# Designing an antibody against an insect DRBM domain

The target, a DRBM domain-containing protein from Neoptera: MLQSAVLKVQTFNYVQFLQEIASEQQFEVTYVDIEEKTITGKCQCLVQLSTLPVAVCHGQGGTSKEAQTEAALHALEYLKIMTRK

The starting antibody Fv, heavy and light chains: VH: QVQLVQSGGEVKKPGASVKVSCKASGYKFTYLSFSWVRQAPGQGLEWMGWIRAYDDDTKYAQKVQGRVSMTIDTHTSTANMELRSLRSDDTAVYYCAKLFGSSDSSNSYYEIDVWGQGTTVTVSS VL: DVVMTQSPLSLPVTLGQPASISCRSSQSLEDNPFLSPVSWFQQRPGQSPRRLIYKDILQRSGVPDRFSGSGSGTDFTLKISRVEAEDVGVYYCMQGYQTPYTFGGGTKVEIK

Structure prediction before any mutation:
Amino acid sequence: MLQSAVLKVQTFNYVQFLQEIASEQQFEVTYVDIEEKTITGKCQCLVQLSTLPVAVCHGQGGTSKEAQTEAALHALEYLKIMTRK
Amino acid sequence: QVQLVQSGGEVKKPGASVKVSCKASGYKFTYLSFSWVRQAPGQGLEWMGWIRAYDDDTKYAQKVQGRVSMTIDTHTSTANMELRSLRSDDTAVYYCAKLFGSSDSSNSYYEIDVWGQGTTVTVSS
Amino acid sequence: DVVMTQSPLSLPVTLGQPASISCRSSQSLEDNPFLSPVSWFQQRPGQSPRRLIYKDILQRSGVPDRFSGSGSGTDFTLKISRVEAEDVGVYYCMQGYQTPYTFGGGTKVEIK
Repeated sequence: MLQSAVLKVQTFNYVQFLQEIASEQQFEVTYVDIEEKTITGKCQCLVQLSTLPVAVCHGQGGTSKEAQTEAALHALEYLKIMTRK
Repeated sequence: QVQLVQSGGEVKKPGASVKVSCKASGYKFTYLSFSWVRQAPGQGLEWMGWIRAYDDDTKYAQKVQGRVSMTIDTHTSTANMELRSLRSDDTAVYYCAKLFGSSDSSNSYYEIDVWGQGTTVTVSS
Repeated sequence: DVVMTQSPLSLPVTLGQPASISCRSSQSLEDNPFLSPVSWFQQRPGQSPRRLIYKDILQRSGVPDRFSGSGSGTDFTLKISRVEAEDVGVYYCMQGYQTPYTFGGGTKVEIK
């Protein structure tokens, strides 16, 4: 029901921000679109971070760009957990 | 860690222009964004504007709008700020700083991270 | 424009004592789990400013643990748990939420 805050956060440019983090911490970000759609017909994308250890995160969405954006968001959430003080 | 090295200090007459450069070193990223901040003698910090590398968009503070130009040379990771039609109240230390963050359509979440050493510009007749 | 009102303007302290600096924005600043709308800087005498507080997602070193930041909405605070001689200088808050980005007026920290 209450998705307003999540939708507002989803307009944040996660792809650009992930690249900022990657540049700062000197790892590479590689996106791979998955040709197969989900069972609900959504586009899929993986993002790989060349961190130690390597991380791979998945995203989906109505477009390839949305799937990429969700993958980037999941990568940022992962990085936040791994850097939690 | 990135370091920002700025061009040397300058003495200018009113009406002249000054160009301050800021080179990032110790860093291979080609898409650095920059903010420019100045500090008049004995005063606080005043934001002048930013330039974003990913879309080359700029925003200038109203006080300097029309007199300032900011550019990035992504090949050399160098930012340039030119301030024209100088006045005595433009006397200040000018800092470049690494702009870090992101935005949405309405708001931004930009932070200033690493600062250059500063460039003293003195405007006197 | 968002006005950042910093207090106190002058803060004499004794070495080893805590210090607290307040910054208030003229409008509510929306928080973000990855980035802060407010940054804090230290400017030691004769030096350029340096950033004091980083969100955990950034893996940066060099800021002593005695510095901490808190706050949301309109009220933001920088704390120094035990002041050291090297902490003398002027401290600034800045909002990076809406252009033009604006700084607080500064707080001069000095030893009594």

The target's site combines a helical surface, including Gln16, Phe17, Glu20, Ile21, Glu24, Leu76 and Lys80, with a loop carrying Thr11, Phe12 and Asn13. Antibody residues are labelled heavy or light and numbered sequentially along each chain. All structures and outcomes here are computed, and none is measured. Each variant is compared with the baseline, the best design so far.

## Light p.Asn32Leu + p.Asp56Thr

Q: What happens when CDR-L1 and CDR-L2 both become less polar?

A: The variant ranks worse. In the baseline, light Asn32 grazes target Phe12, while light Asp56 rests against Arg84 and hydrogen-bonds through its backbone to Thr83. Removing a negative charge beside arginine may hurt, but the variant has no reliable pose to show this.

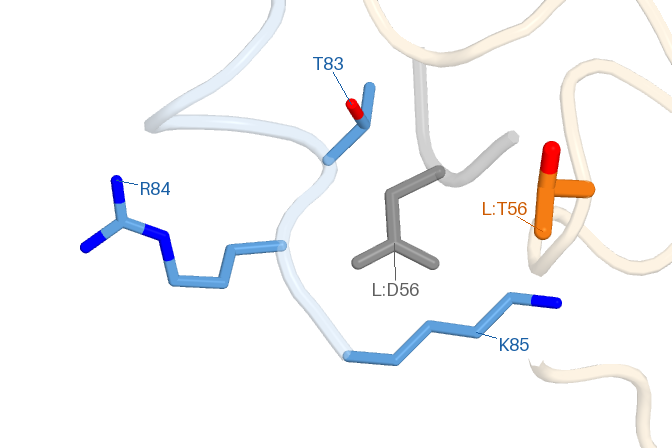
Light p.Asp56Thr overlaid on the baseline pose near Thr83, Arg84 and Lys85, with the old side chain gray, the new orange and the target blue. Throughout, dashed lines are the polar contacts of just the one model drawn; the text follows the consensus of the predictions, so the two can differ.

## Heavy p.Phe100Leu + light p.Arg60Phe

Q: How does losing a ring in CDR-H3 and gaining one in CDR-L2 fare?

A: Binding is predicted to weaken. Heavy Phe100 lies against target Phe17, Glu20 and Ile21, and light Arg60 forms a salt bridge with Glu24. Leucine offers less surface and phenylalanine no charge, so either could matter. The new pose is uncertain.

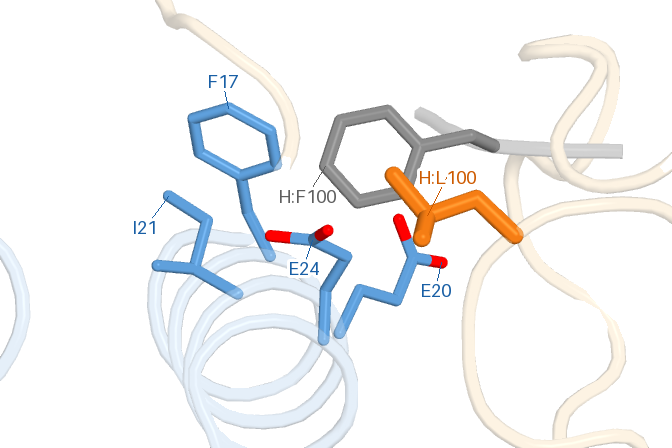
Heavy p.Phe100Leu beside target Phe17, Glu20, Ile21 and Glu24.

## Heavy p.Asp104Ser + p.Asp113Asn

Q: What does removing two negative charges from CDR-H3 do?

A: This variant ranks better and becomes the baseline. Heavy Ser104 keeps the aspartate's contact with target Thr11. Heavy Asp113 sits close to the like-charged Glu24, whereas Asn113 hydrogen-bonds to it. Relieved repulsion is a plausible reason, though neither replacement is tested alone. Elsewhere, light Asp56 loses its contacts with Thr83 and Arg84.

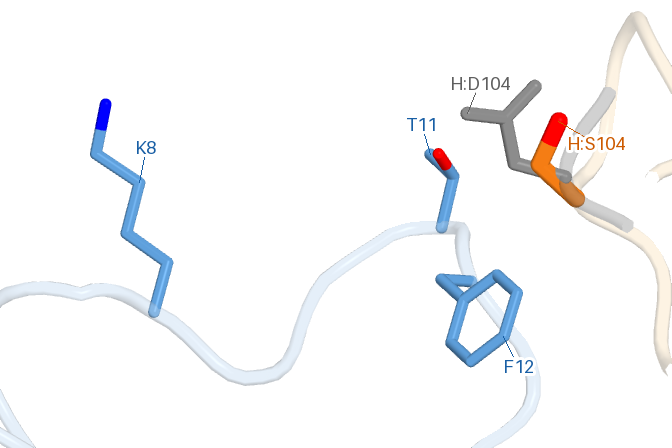
Heavy p.Asp104Ser near target Lys8, Thr11 and Phe12.

## Heavy p.Gly101Phe + p.Ser102Pro

Q: How do bulk and rigidity suit this stretch of CDR-H3?

A: The variant is far less likely to bind, by the model. Heavy Gly101 skims target Gln16, Phe17 and Glu20. Heavy Ser102 nestles against Phe12 and Phe17, hydrogen-bonding to Gln16 and the Asn13 backbone. A ring may crowd this space and proline may distort the loop, but no dependable pose emerges.

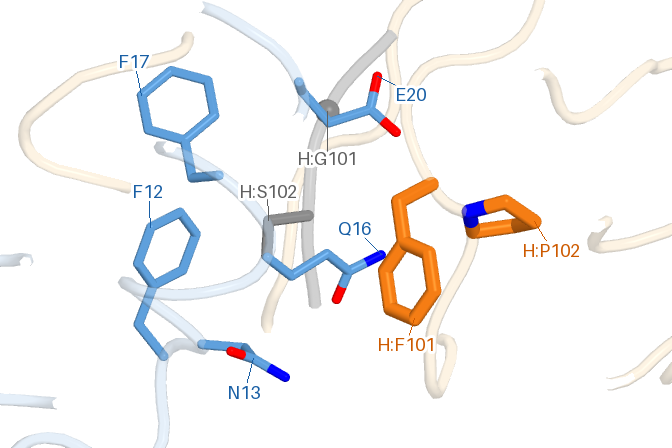
Heavy p.Gly101Phe + p.Ser102Pro overlaid on the baseline pose near target Phe12, Asn13, Gln16, Phe17 and Glu20.

## Heavy p.Gly101Asp

Q: What about a smaller, charged side chain there?

A: It ranks far worse, and the model cannot place the antibody with confidence. Aspartate could repel target Glu20. Since the phenylalanine variant also suffers, a broader inference is that this position needs glycine's tiny size or backbone freedom.

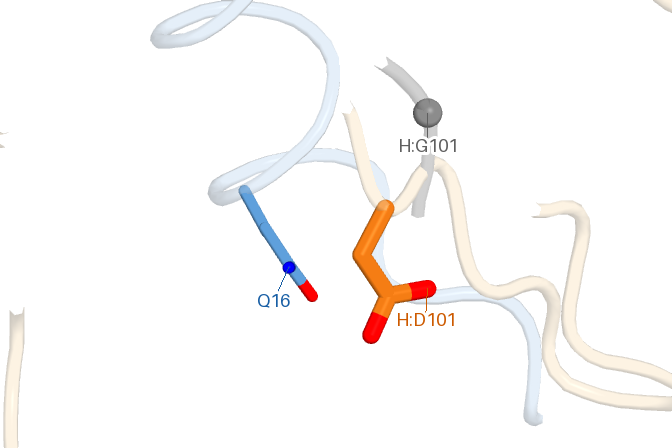
Heavy p.Gly101Asp overlaid on the baseline pose near target Gln16.

## Heavy p.Ser105Gly + light p.Leu35Ile

Q: What comes of a glycine in CDR-H3 and a shifted branch in CDR-L1?

A: The pair is computed to be favorable and is carried forward. Heavy Ser105 simply touches target Thr11, while Gly105 forms a backbone-to-backbone hydrogen bond with it, perhaps helped by flexibility. Light Ile35 covers Phe12 and Phe17 as leucine does. Their separate contributions are unknown.

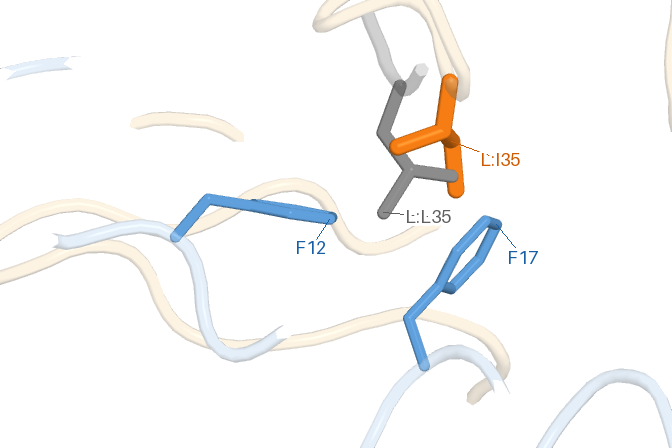
Light p.Leu35Ile beside target Phe12 and Phe17.

## Heavy p.Ser102Val + p.Tyr110Leu

Q: How does CDR-H3 respond to exchanging two hydroxyl-bearing residues for hydrophobic ones?

A: A much weaker binder is expected. Heavy Ser102 and Tyr110 both hydrogen-bond to target Gln16, which neither new side chain can do. Valine also adds bulk in close quarters. With the pose unresolved, the cause stays open.

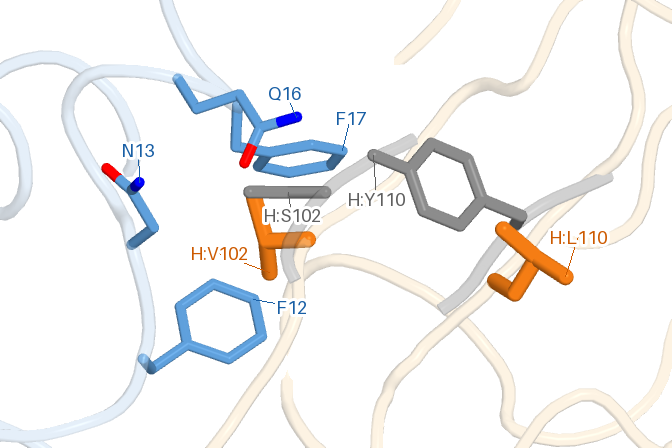
Heavy p.Ser102Val + p.Tyr110Leu near target Phe12, Asn13, Gln16 and Phe17.

## Light p.Ile57Lys

Q: What does a positive charge do in CDR-L2?

A: The replacement is computed to be strongly unfavorable. Light Ile57 leans on target Ile21 and Lys80. Lysine would probably bring charge against a hydrophobic surface and near another lysine, though no trustworthy pose confirms this.

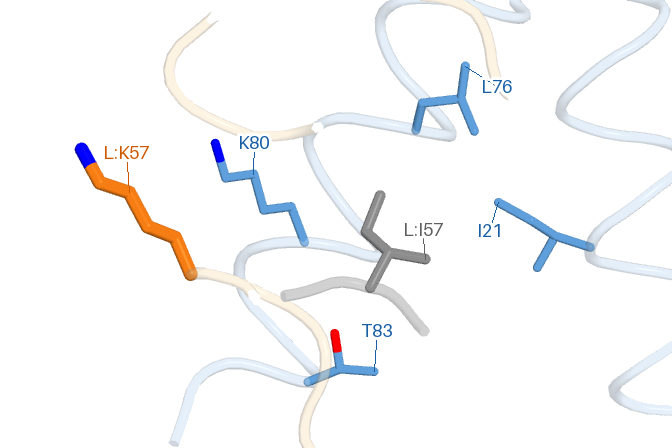
Light p.Ile57Lys overlaid on the baseline pose near target Ile21, Leu76, Lys80 and Thr83.

## Heavy p.Ser102Val + light p.Asn32Phe

Q: How does the same valine fare alongside an aromatic in CDR-L1?

A: This combination ranks far worse and yields no convincing pose. Heavy Ser102 and light Asn32 both touch target Phe12, so enlarging them may crowd it. Valine is shared with an earlier setback, which casts suspicion on it without isolating it.

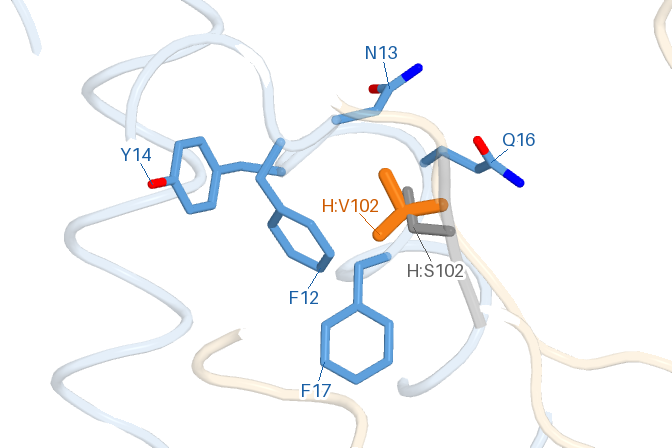
Heavy p.Ser102Val overlaid on the baseline pose near target Phe12, Asn13, Tyr14, Gln16 and Phe17.

## Heavy p.Phe100Leu + light p.Ile35Leu

Q: What if leucine enters CDR-H3 and returns to CDR-L1?

A: By the model, binding becomes much less likely. Both baseline residues press on target Phe17, and heavy Phe100 also spans Glu20, Ile21 and Glu24. The new arrangement is uncertain, but earlier baselines accommodate light Leu35, making the lost ring the likelier cause.

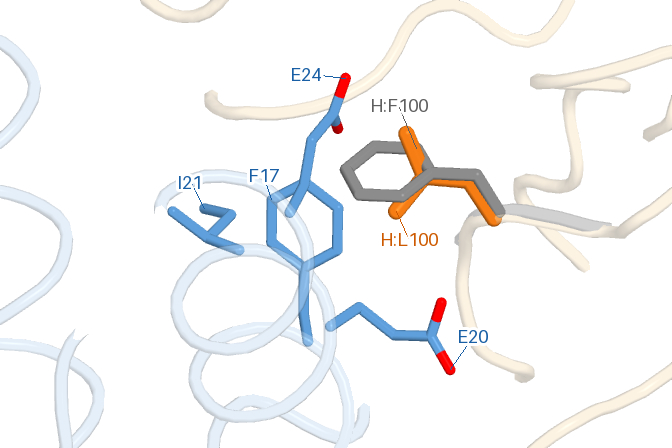
Heavy p.Phe100Leu overlaid on the baseline pose near target Phe17, Glu20, Ile21 and Glu24.

## Heavy p.Ser102Ala

Q: What does removing just this CDR-H3 hydroxyl do?

A: The variant ranks far better and is the new baseline. Heavy Ala102 gives up serine's hydrogen bonds but fits against target Phe12, Asn13, Gln16 and Phe17. A methyl group may suit this aromatic niche better than a hydroxyl, which is costly to bury. The valine and proline variants suggest that the residue must also stay small.

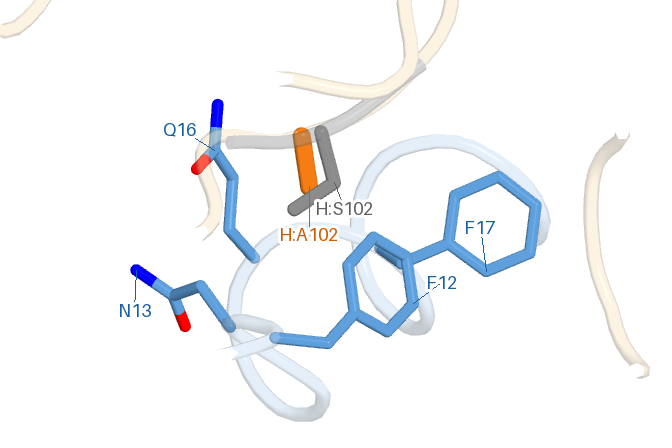
Heavy p.Ser102Ala beside target Phe12, Asn13, Gln16 and Phe17.

## Heavy p.Tyr54Asn + light p.Gln59Asp

Q: How do smaller polar residues in CDR-H2 and CDR-L2 compare?

A: The ranking is about the same, so the baseline stays. Heavy Asn54 lacks tyrosine's contact with target Gln16, while light Asp59 brushes Gln25 where glutamine has no lasting partner. Glu24 switches its salt bridge from light Arg51 to heavy Lys98. Both replaced positions seem peripheral.

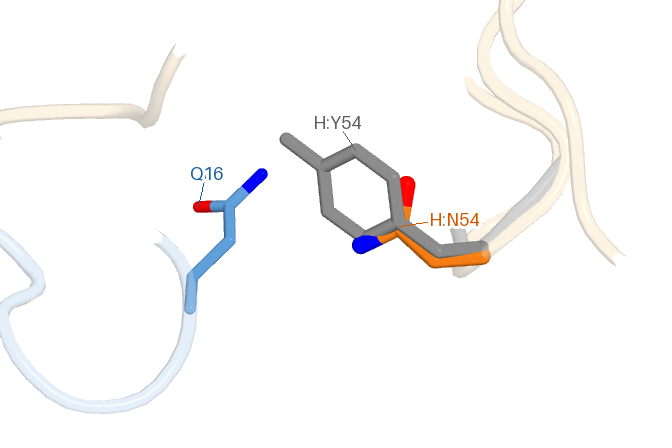
Heavy p.Tyr54Asn near target Gln16.

## Heavy p.Ser103Ala + light p.Asn32Phe

Q: What follows from alanine at the next CDR-H3 serine, plus phenylalanine in CDR-L1?

A: Predicted binding is far weaker. Heavy Ala103 keeps the backbone hydrogen bonds to target Asn13 and Gln16 but loses serine's side-chain bond to Gln16. Light Phe32 adds Tyr14 to asparagine's contacts with Val9 and Phe12. The heavy Gly101 bond to Glu20 and the light Arg51 bridge to Glu24 also disappear. Lost polar contacts may outweigh the added packing, though either replacement could be responsible.

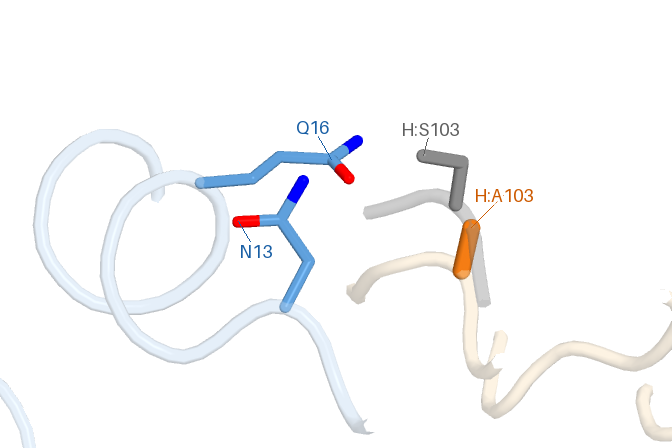
Heavy p.Ser103Ala beside target Asn13 and Gln16.

## Heavy p.Tyr27Asp + light p.Ile57Phe

Q: What happens with an acid in CDR-H1 and a ring in CDR-L2?

A: The computed outcome is essentially unchanged, and neither replacement is kept. Heavy Tyr27 rests on target Ser23 and Gln26, whereas aspartate only grazes Ser23. Light Phe57 trades Leu76 for Phe17 while retaining Ile21, Leu79, Lys80 and a backbone bond to Thr83. This patch seems to accept either hydrophobic shape, although opposing effects could cancel.

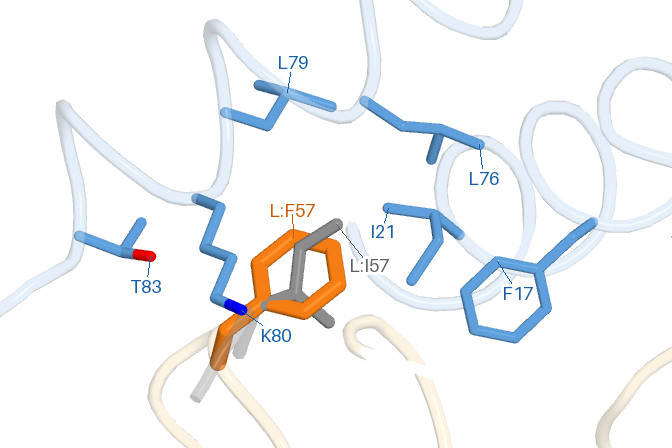
Light p.Ile57Phe among target Phe17, Ile21, Leu76, Leu79, Lys80 and Thr83.

## Heavy p.Leu99Asp + p.Phe100His

Q: How do two adjacent polar replacements in CDR-H3 fare?

A: They rank far worse, leaving no credible pose. Heavy Leu99 lightly touches target Glu20, which aspartate might repel. Histidine is smaller and more polar than heavy Phe100, so it may cover Phe17 and Ile21 less well.

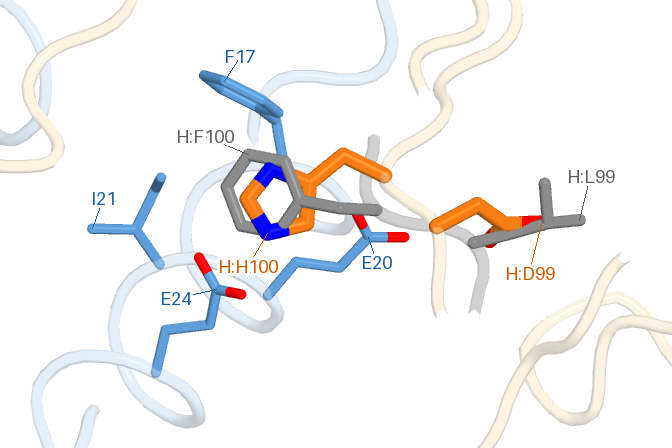
Heavy p.Leu99Asp + p.Phe100His near target Phe17, Glu20, Ile21 and Glu24.

## What this target wants

The best design carries heavy p.Ser102Ala + p.Asp104Ser + p.Ser105Gly + p.Asp113Asn and light p.Leu35Ile. It ranks far better than the start, and its predicted interface is confident.

Its sequence: VH: QVQLVQSGGEVKKPGASVKVSCKASGYKFTYLSFSWVRQAPGQGLEWMGWIRAYDDDTKYAQKVQGRVSMTIDTHTSTANMELRSLRSDDTAVYYCAKLFGASSGSNSYYEINVWGQGTTVTVSS VL: DVVMTQSPLSLPVTLGQPASISCRSSQSLEDNPFISPVSWFQQRPGQSPRRLIYKDILQRSGVPDRFSGSGSGTDFTLKISRVEAEDVGVYYCMQGYQTPYTFGGGTKVEIK

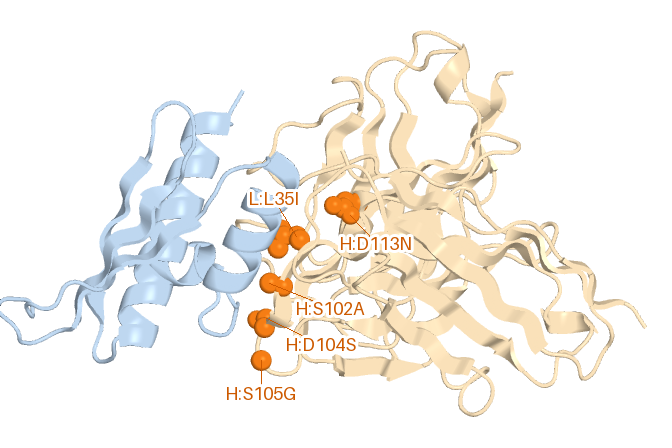
The final complex, target pale blue and antibody pale orange, with side chains that differ from the start as orange spheres.

The predictions favor hydrophobic cover for the target's Phe12, Phe17, Ile21 and Leu76: phenylalanine at heavy 100, isoleucine at light 35, and isoleucine or phenylalanine at light 57. Light Phe34, never varied, also makes broad contact.

Along target residues 11 to 20, they favor small CDR-H3 residues, namely heavy Gly101, Ala102, Ser103, Ser104 and Gly105, with heavy Ser103 and Tyr110 hydrogen-bonding to Gln16. Beside Glu24, they favor a neutral partner such as heavy Asn113, with a positive residue nearby.

They argue against bulk at heavy 101 and 102, acids near Glu20 or Glu24, lysine at light 57, and giving up heavy Phe100, although much of this evidence comes from paired replacements.